# Walking a helical minibinder across a bacterial L-threonylcarbamoyladenylate synthase, one edit at a time

The target is a bacterial L-threonylcarbamoyladenylate synthase, possibly just one domain of it. This enzyme family helps make a modified base found in many tRNAs.

Target sequence: MIYAYPCEGVYGLGCDPDSKKDVFKLCELKKRSIDKGLILISGVFEHFEKYINHLDKQDIDKLKRPWPGPHTWLVRANENVPEWIKGNSDLVALRHSSHPEVIKLTEKIGKVLTSTSANISNDPPAMSADEVTKIFGNEVTLIRGEIGNFGGATPIQNLETGEWIRK

The binder is a 76-residue helical minibinder.

Starting binder sequence: MRFEDLPEEARLLVLLIRLLFRKKAKRKTRESAEAFYRRFVGSKEDNGREVREVAAKHGITLDEILDAFLDLTFDQ

A model of the two together, with the target as the first chain:
């Protein structure tokens, strides 16, 4: 099942990261190369524990630290990250979201979801439930709600090096 | 056999094998892809075993899956 759900700035698409079928289907819907990898998102920090069990306490504390907005961390992947999530990389992107609908959805599912913007190719992402329906129709399970007020792209930072990939 | 003619389970495995080949192979030739595929399916790890099980389940050969993998990776 592929969900479309509101996030901090746009609607996102996600599915169970352990489902090869759904991840490849999601990439086909978006015309996105599987080589690019996907973000793992959850509103429940404990859902990330199996992906970060090789990190020391200082690094885990960085991941837990509240940020003034959404933040994506690139971390060295361990053996629990599927190859189709990492793509052509040894890093995995993790986002602990405070968006109420992300929290509610990931609590219900009991695990992280994959995350990418709700668009095809380089088209503008959907910013409302009606736009999701216009772009994807019945190919996604729509979670209706309001996007957050975050303007711009989510910051991306490498955890180990501190390097900013996107501010 | 063409990629599109494979059962869905086999198509998903071919996509995974291509992803891993593109990521791990130093040379991207049909010869190196075939060698990569044969090591992959001969492996006792879960993914290699899954290819053999899916082939048996659907009555297709490992060489038919290989042909689909090579054609998908190098043709159009």
């Amino acid at each position: 099942m592929i969900y479309a759900y509101p996030c901090e700035g746009v609607y996102g698409l996600g599915c169970d990261p352990d489902s090869k079928k759904d991840v490849f289907k999601l990439c086909e819907l978006k015309k996105r190369s599987i080589d690019k990898g996907l973000i793992l998102i959850s509103g429940v920090f404990e859902h990330f524990e199996k992906y970060i069990n090789h990190l020391d306490k200082q690094d885990i504390d960085k991941l837990k630290r509240p940020w003034p907005g959404p933040h994506t961390w690139l971390v060295r992947a361990n053996e629990n990250v599927p190859e189709w999530i990492k793509g052509n990389s040894d890093l995995v992107a993790l986002r602990h979201s405070s968006h109420p609908e992300v929290i509610k959805l990931t609590e219900k599912i009991g695990k992280v979801l994959t995350s990418t913007s709700a668009n095809i190719s380089n088209d503008p992402p959907a910013m409302s439930a009606d736009e999701v329906t216009k772009i994807f129709g019945n190919e996604v399970t729509l979670i209706r709600g309001e996007i957050g007020n975050f303007g711009g792209a989510t910051p991306i930072q490498n955890l180990e090096t501190g390097e900013w990939i996107r501010k | 056999m063409r990629f599109e003619d494979l059962p869905e389970e086999a198509r998903l495995l071919v996509l995974l094998i291509r992803l891993l080949f593109r990521k791990k192979a130093k040379r991207k030739t049909r010869e190196s892809a075939e060698a990569f595929y044969r090591r992959f399916v001969g492996s006792k790890e879960d993914n290699g075993r899954e290819v053999r099980e899916v082939a048996a389940k659907h009555g297709i050969t490992l060489d038919e899956i290989l042909d689909a993998f090579l054609d998908l990776t190098f043709d159009q």

The site is mostly helical. On the target, K20, K21, F24, K25 and E28 line one stretch, I34 and D35 follow, and E83, W84 and K86 lead into a loop of G87, N88, S89 and D90. So the surface mixes lysines, acids and two exposed aromatics, F24 and W84. All the structures and binding effects below are computed predictions; nothing here has been measured, and whether any of these designs really binds is unknown.

Each step makes one edit to the best design so far, which I'll call the reference.

## 1. L12W

The reference is the starting design, and the edit is L12W on the binder's helix 1. The modelling finds no placement it trusts for the start, so L12 has no contacts to describe.

The binder is changed by L12W. What follows for predicted binding is a large enhancement, and W12 is carried forward.

There is now a trusted pose. W12 lies against the target's K21, F24, K25 and E28, and also hydrogen-bonds to E28. A likely reason is that tryptophan offers a broad aromatic surface to F24 and the lysines' carbon chains, plus a polar N–H that leucine lacks.

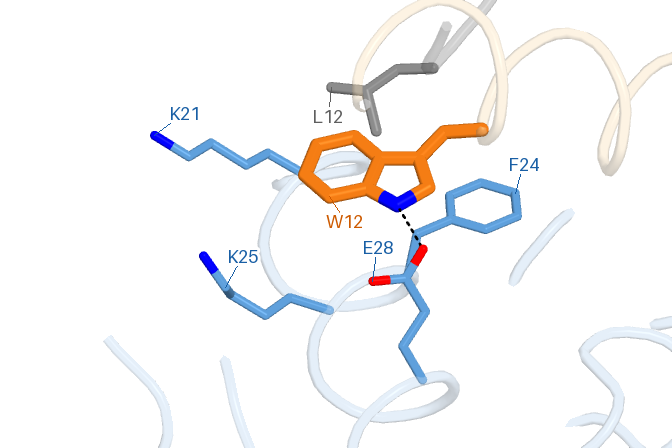
Close-up of L12W, with the old side chain in gray, the new one in orange and the target's K21, F24, K25 and E28 in blue. Each close-up shows one of several predicted models, with close polar atoms joined by dashes; the text counts only contacts that most of the models share.

## 2. H58N

H58 sits on the binder's helix 3 and has no lasting contact with the target. The edit swaps one polar side chain for a smaller one.

The effect of H58N on predicted binding, judged against the reference, is neutral. The reference keeps H58.

N58 doesn't touch the target either, which probably explains the flat result: the position seems to lie outside the interface.

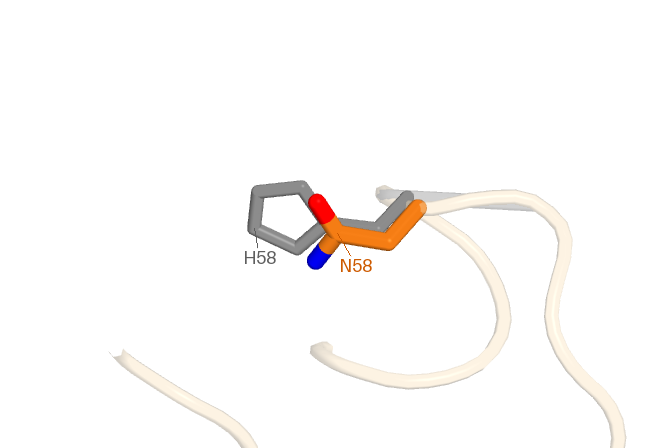
Close-up of H58N, where no target residue is close enough to be drawn.

## 3. L19F

L19, on helix 1, nestles against the target's I34, D35, G87 and N88, where the second helical stretch meets the loop. The edit keeps the side chain hydrophobic but makes it larger and aromatic.

L19F is worth a look, because it is predicted to impair binding to the target, and by a lot. L19 stays.

With F19 the model loses its trusted pose, so there are no new contacts to read. The inference is about size: the space that takes a leucine here may not take a bulkier ring.

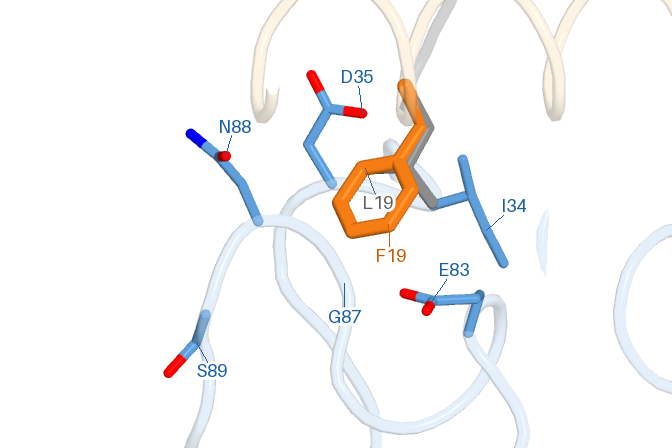
Close-up of L19F, the variant laid onto the earlier design's pose, with the target's I34, D35, E83, G87, N88 and S89.

## 4. K23Q

K23 is a busy residue on helix 1. It forms a salt bridge with the target's E83, its side chain hydrogen-bonds to the backbone of G87 and S89, and it lies against N88 and S89. The one awkward neighbor is K86, a like charge. The edit removes the positive charge but keeps a polar side chain.

For K23Q, predicted binding to the target is far lower. K23 stays.

No trusted pose survives. Glutamine can still hydrogen-bond, but it can't form a salt bridge with E83, so the lost charge is the likeliest culprit.

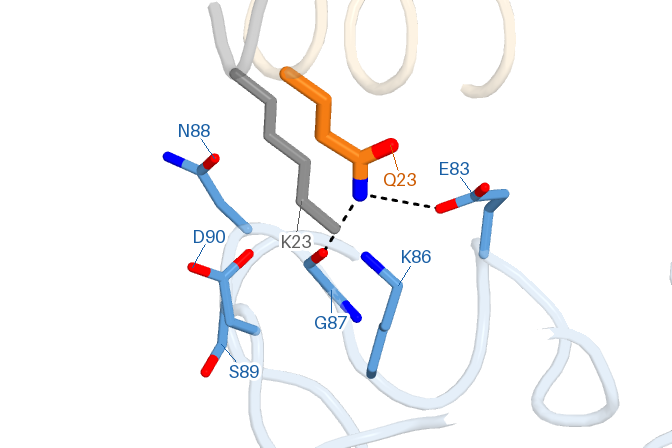
Close-up of K23Q, with the target's E83, K86, G87, N88, S89 and D90.

## 5. K23L

This is the same position and the same starting contacts: the bridge to the target's E83, the hydrogen bonds to the loop backbone, and the packing on N88 and S89. The edit now removes both the charge and the polarity.

The binder is changed by K23L. What follows for predicted binding is a large impairment, and the reference is unchanged.

Again the model has no placement it trusts. Leucine can neither pair with E83 nor hydrogen-bond to the loop. Since Q23 fares just as badly while keeping its polarity, the positive charge looks like the feature that matters most.

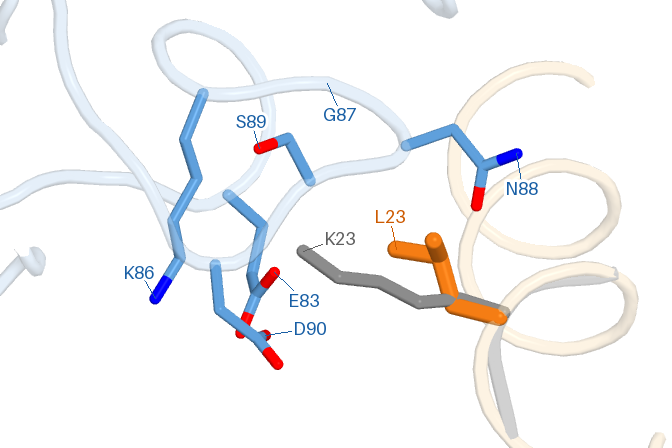
Close-up of K23L, the variant laid onto the earlier design's pose, with the target's E83, K86, G87, N88, S89 and D90.

## 6. K24Y

Next door, K24 has no lasting contact with the target, despite its charge. The edit replaces it with an aromatic side chain that carries a hydroxyl.

The effect of K24Y on binding, judged against the reference, is a predicted improvement. Y24 is carried forward.

Y24 packs on the target's E83 and hydrogen-bonds to it, and the binder's L16 now reaches the target's F24. Tyrosine probably suits the spot because it brings both a hydrogen-bonding group for the acid and a ring to cover its carbon chain.

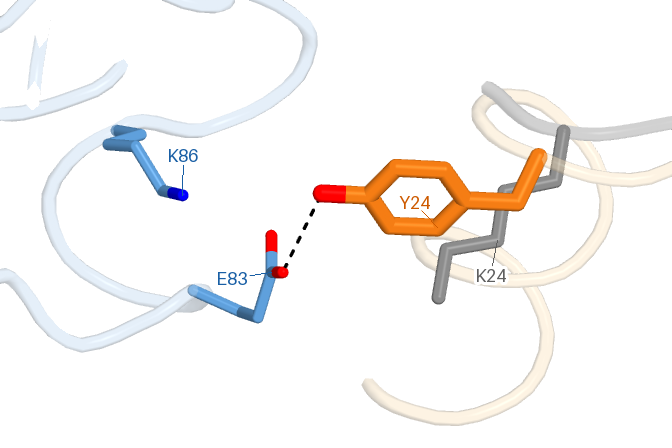
Close-up of K24Y, with the target's E83 and K86.

## 7. L20S

L20, also on helix 1, packs on the target's E83. The edit trades a hydrophobic side chain for a small polar one.

L20S is worth a look, because it is predicted to impair binding to the target. L20 stays.

S20 makes no lasting contact. Elsewhere the model also loses the salt bridge from the binder's R11 to the target's E28, L16's packing on F24, and N47's hydrogen bond to K20. Serine is probably too short to replace leucine's packing, and the pose seems to loosen with it.

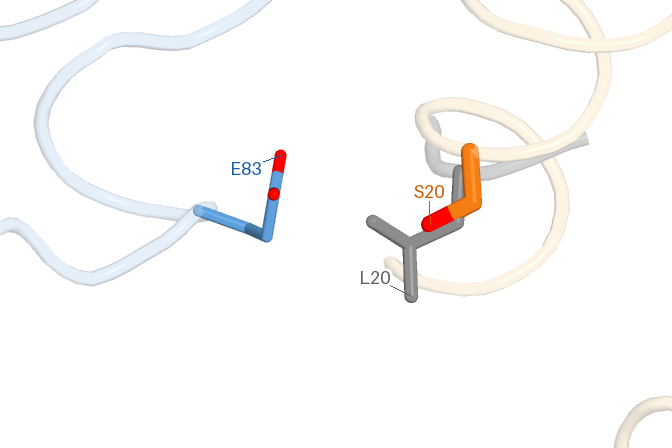
Close-up of L20S, with the target's E83.

## 8. L16F

L16 faces the target's two aromatics, packing on F24 and W84. The edit keeps it hydrophobic and adds a ring.

For L16F, predicted binding to the target is higher. F16 is carried forward.

F16 touches F24 and W84 as before, and adds K20 and E83. There is a cost, as W12 gives up its contacts with E28. The likely reason for the net gain is that a larger aromatic side chain covers more of this aromatic patch.

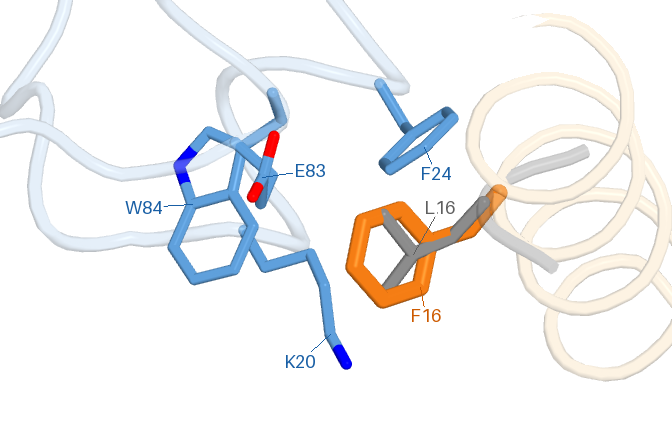
Close-up of L16F, with the target's K20, F24, E83 and W84.

## 9. R22N

R22 on helix 1 forms a salt bridge with the target's D35. The edit removes the charge and shortens the side chain.

The binder is changed by R22N. What follows for binding is, by prediction, no net effect. R22 stays in the reference.

N22 has no lasting contact, so the bridge is gone at no visible cost. The inference is that this charge pair contributes little in the model.

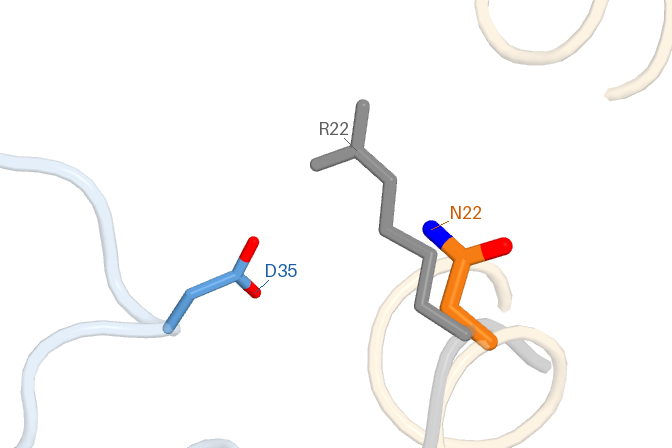
Close-up of R22N, with the target's D35.

## 10. R39A

R39 is on helix 2 and has no lasting contact with the target. The edit cuts it back to a methyl group.

The effect of R39A on predicted binding, judged against the reference, is neutral. R39 stays.

A39 makes no contact either. As with H58, the position appears to be away from the interface.

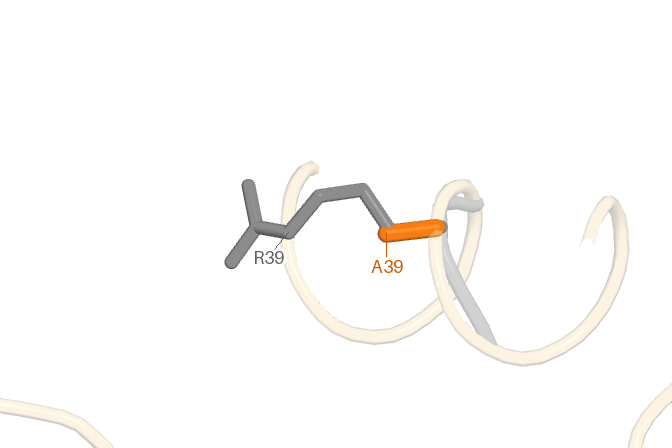
Close-up of R39A, where no target residue is close enough to be drawn.

## 11. N47Q

N47, on helix 3, hydrogen-bonds to the target's K20. The edit keeps the same amide group on a longer side chain.

N47Q is worth a look, because it isn't predicted to move binding to the target. N47 stays.

Q47 loses the bond to K20 and only grazes W84. That hydrogen bond is probably a minor contributor, then.

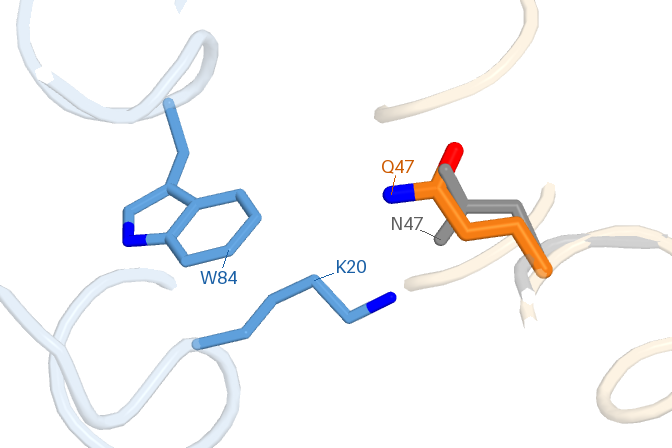
Close-up of N47Q, with the target's K20 and W84.

## 12. R22K

Back to R22 and its salt bridge with the target's D35. This edit keeps the positive charge and changes the group that carries it.

For R22K, predicted binding to the target is steady. The reference keeps R22.

K22 makes the same salt bridge, so little has changed. N22 held level without any bridge, which again suggests the position isn't demanding about charge.

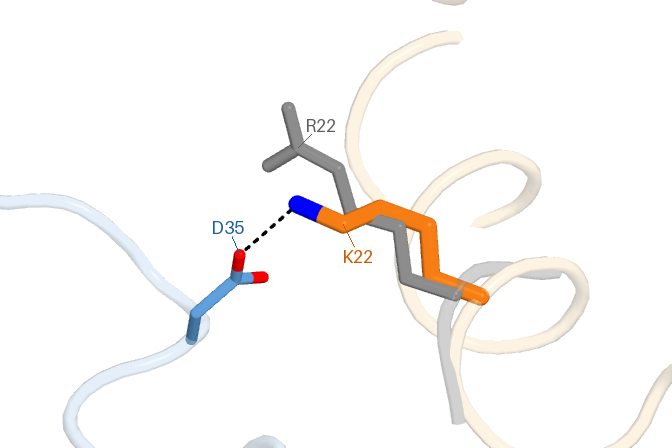
Close-up of R22K, with the target's D35.

## 13. F16Q

F16 now packs on the target's K20, F24, E83 and W84. The edit puts a polar, non-aromatic side chain there.

The binder is changed by F16Q. What follows for predicted binding is a large impairment. F16 stays.

The trusted pose disappears. Glutamine is a poor partner for F24 and W84, which likely favor a hydrophobic neighbor.

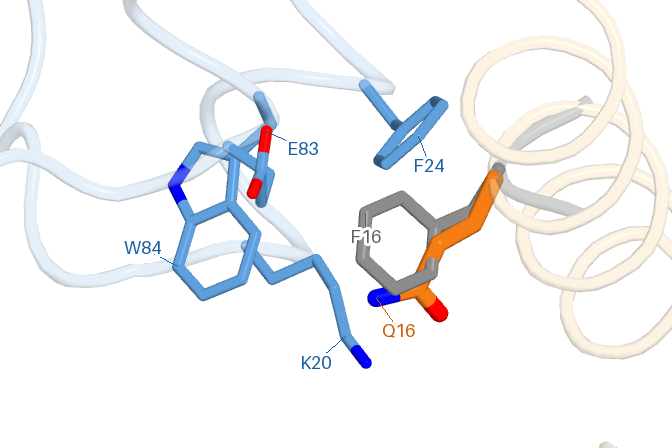
Close-up of F16Q, the variant laid onto the earlier design's pose, with the target's K20, F24, E83 and W84.

## 14. Y24V

Y24 packs on the target's E83 and hydrogen-bonds to it. The edit leaves a small hydrophobic side chain with no polar group.

The effect of Y24V on binding, judged against the reference, is a large predicted reduction. Y24 stays.

V24 makes no lasting contact, while F16 loses its touch on E83 and K23 its packing on S89. Valine can't hydrogen-bond through its side chain and is much smaller, so both of tyrosine's contributions probably go at once.

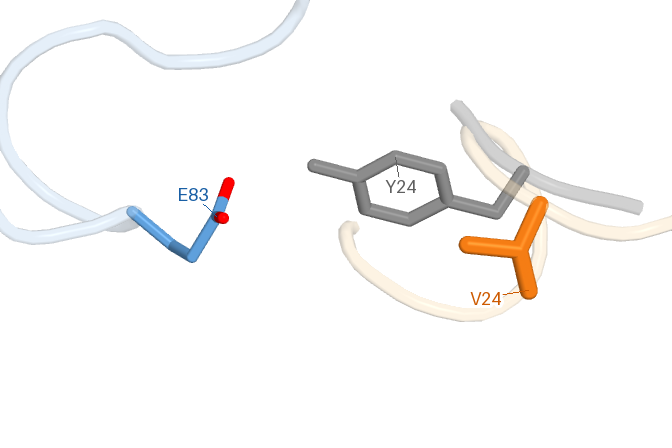
Close-up of Y24V, with the target's E83.

## 15. F16N

F16 is edited again, with the same four target neighbors: K20, F24, E83 and W84. Asparagine is polar like glutamine, but shorter.

F16N is worth a look, because it is predicted to impair binding to the target severely. F16 stays.

Once more no trusted pose remains. With two amides failing alike, the likely problem is the loss of hydrophobic surface.

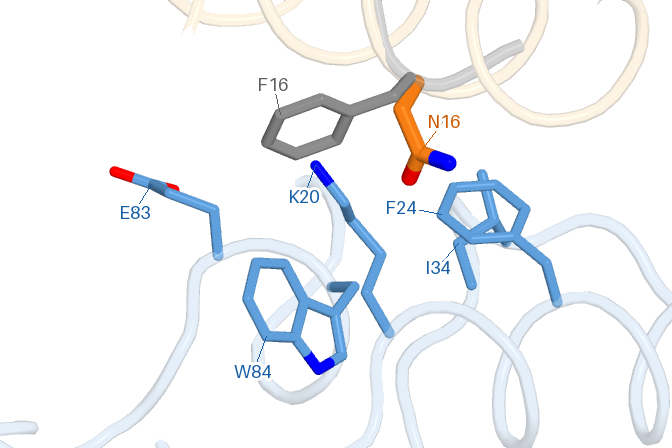
Close-up of F16N, the variant laid onto the earlier design's pose, with the target's K20, F24, I34, E83 and W84.

## 16. L20F

L20 packs on the target's E83. Where the earlier edit here shrank the side chain, this one enlarges it.

For L20F, predicted binding to the target is far lower. L20 stays.

F20 still packs on E83, but F16 no longer does. The added bulk may crowd its neighbor, though these contacts alone don't fully explain so large a drop.

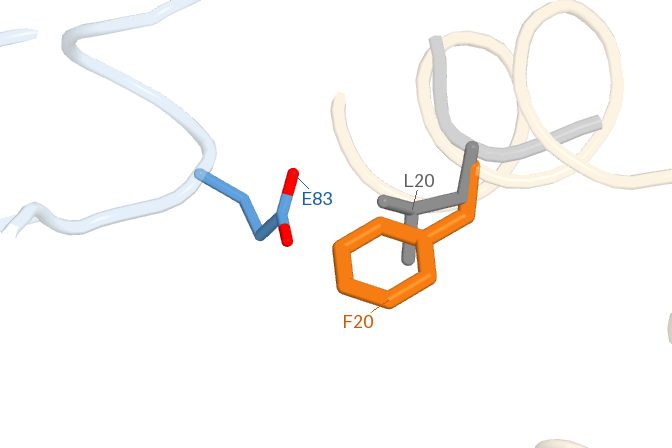
Close-up of L20F, with the target's E83.

## 17. R22F

R22 bridges to the target's D35. This edit replaces the charge with a large hydrophobic ring.

The binder is changed by R22F. What follows for predicted binding is an impairment. R22 stays.

F22 finds no lasting contact, and K23 loses its packing on S89. Losing the bridge can't be the whole story, because N22 lost it too and held level. A bulky hydrophobic group beside an acid is the likelier trouble.

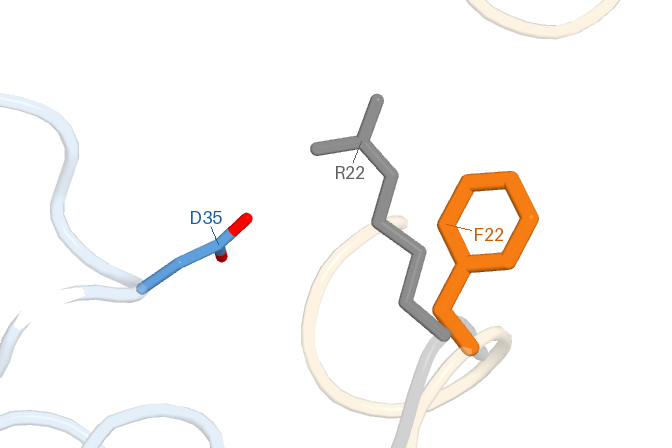
Close-up of R22F, with the target's D35.

## 18. L13N

L13, on helix 1, only grazes the target's K20. The edit makes it polar at a similar size.

The effect of L13N on binding, judged against the reference, is a predicted improvement. N13 is carried forward.

N13 grazes K20 just as L13 did, so the contacts don't explain the gain.

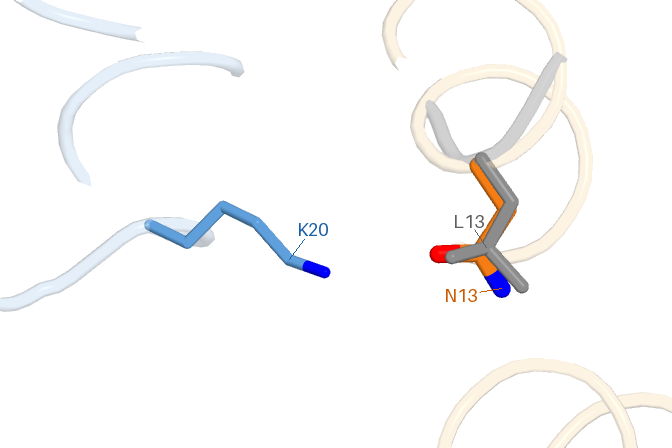
Close-up of L13N, with the target's K20.

## The design that comes out on top

The best design overall is the reference after the last step, carrying L12W, L13N, L16F and K24Y. It is predicted to be far better than the start, with a confident modelled interface.

Final binder sequence: MRFEDLPEEARWNVLFIRLLFRKYAKRKTRESAEAFYRRFVGSKEDNGREVREVAAKHGITLDEILDAFLDLTFDQ

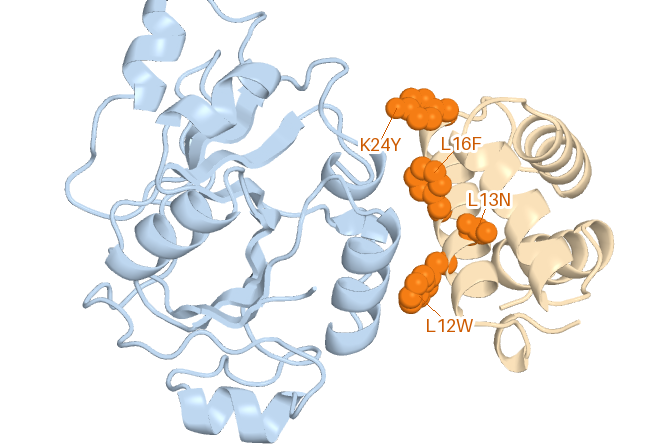
The whole final complex, with the target in pale blue, the binder in pale orange and the side chains that differ from the start as orange spheres.

## What this target wants from a binder

The predictions favor one helix doing most of the work. At its center, position 16 wants a hydrophobic side chain against the target's F24 and W84, with phenylalanine ahead of leucine and amides to be avoided. Tryptophan at 12 extends that cover over K21, F24 and K25, though only leucine was compared with it.

Around the target's E83, chemistry matters more. Position 23 wants lysine, as neither a neutral polar nor a hydrophobic replacement held up. Position 24 favors tyrosine over both lysine and valine. Positions 19 and 20 favor leucine: phenylalanine does badly at both, and serine does badly at 20.

Position 22 is forgiving of arginine, lysine or asparagine, but not phenylalanine. Asparagine at 13 helps for reasons the contacts don't show. On the other helices, the single edits at 39, 47 and 58 change nothing, so those positions look like poor places to seek gains.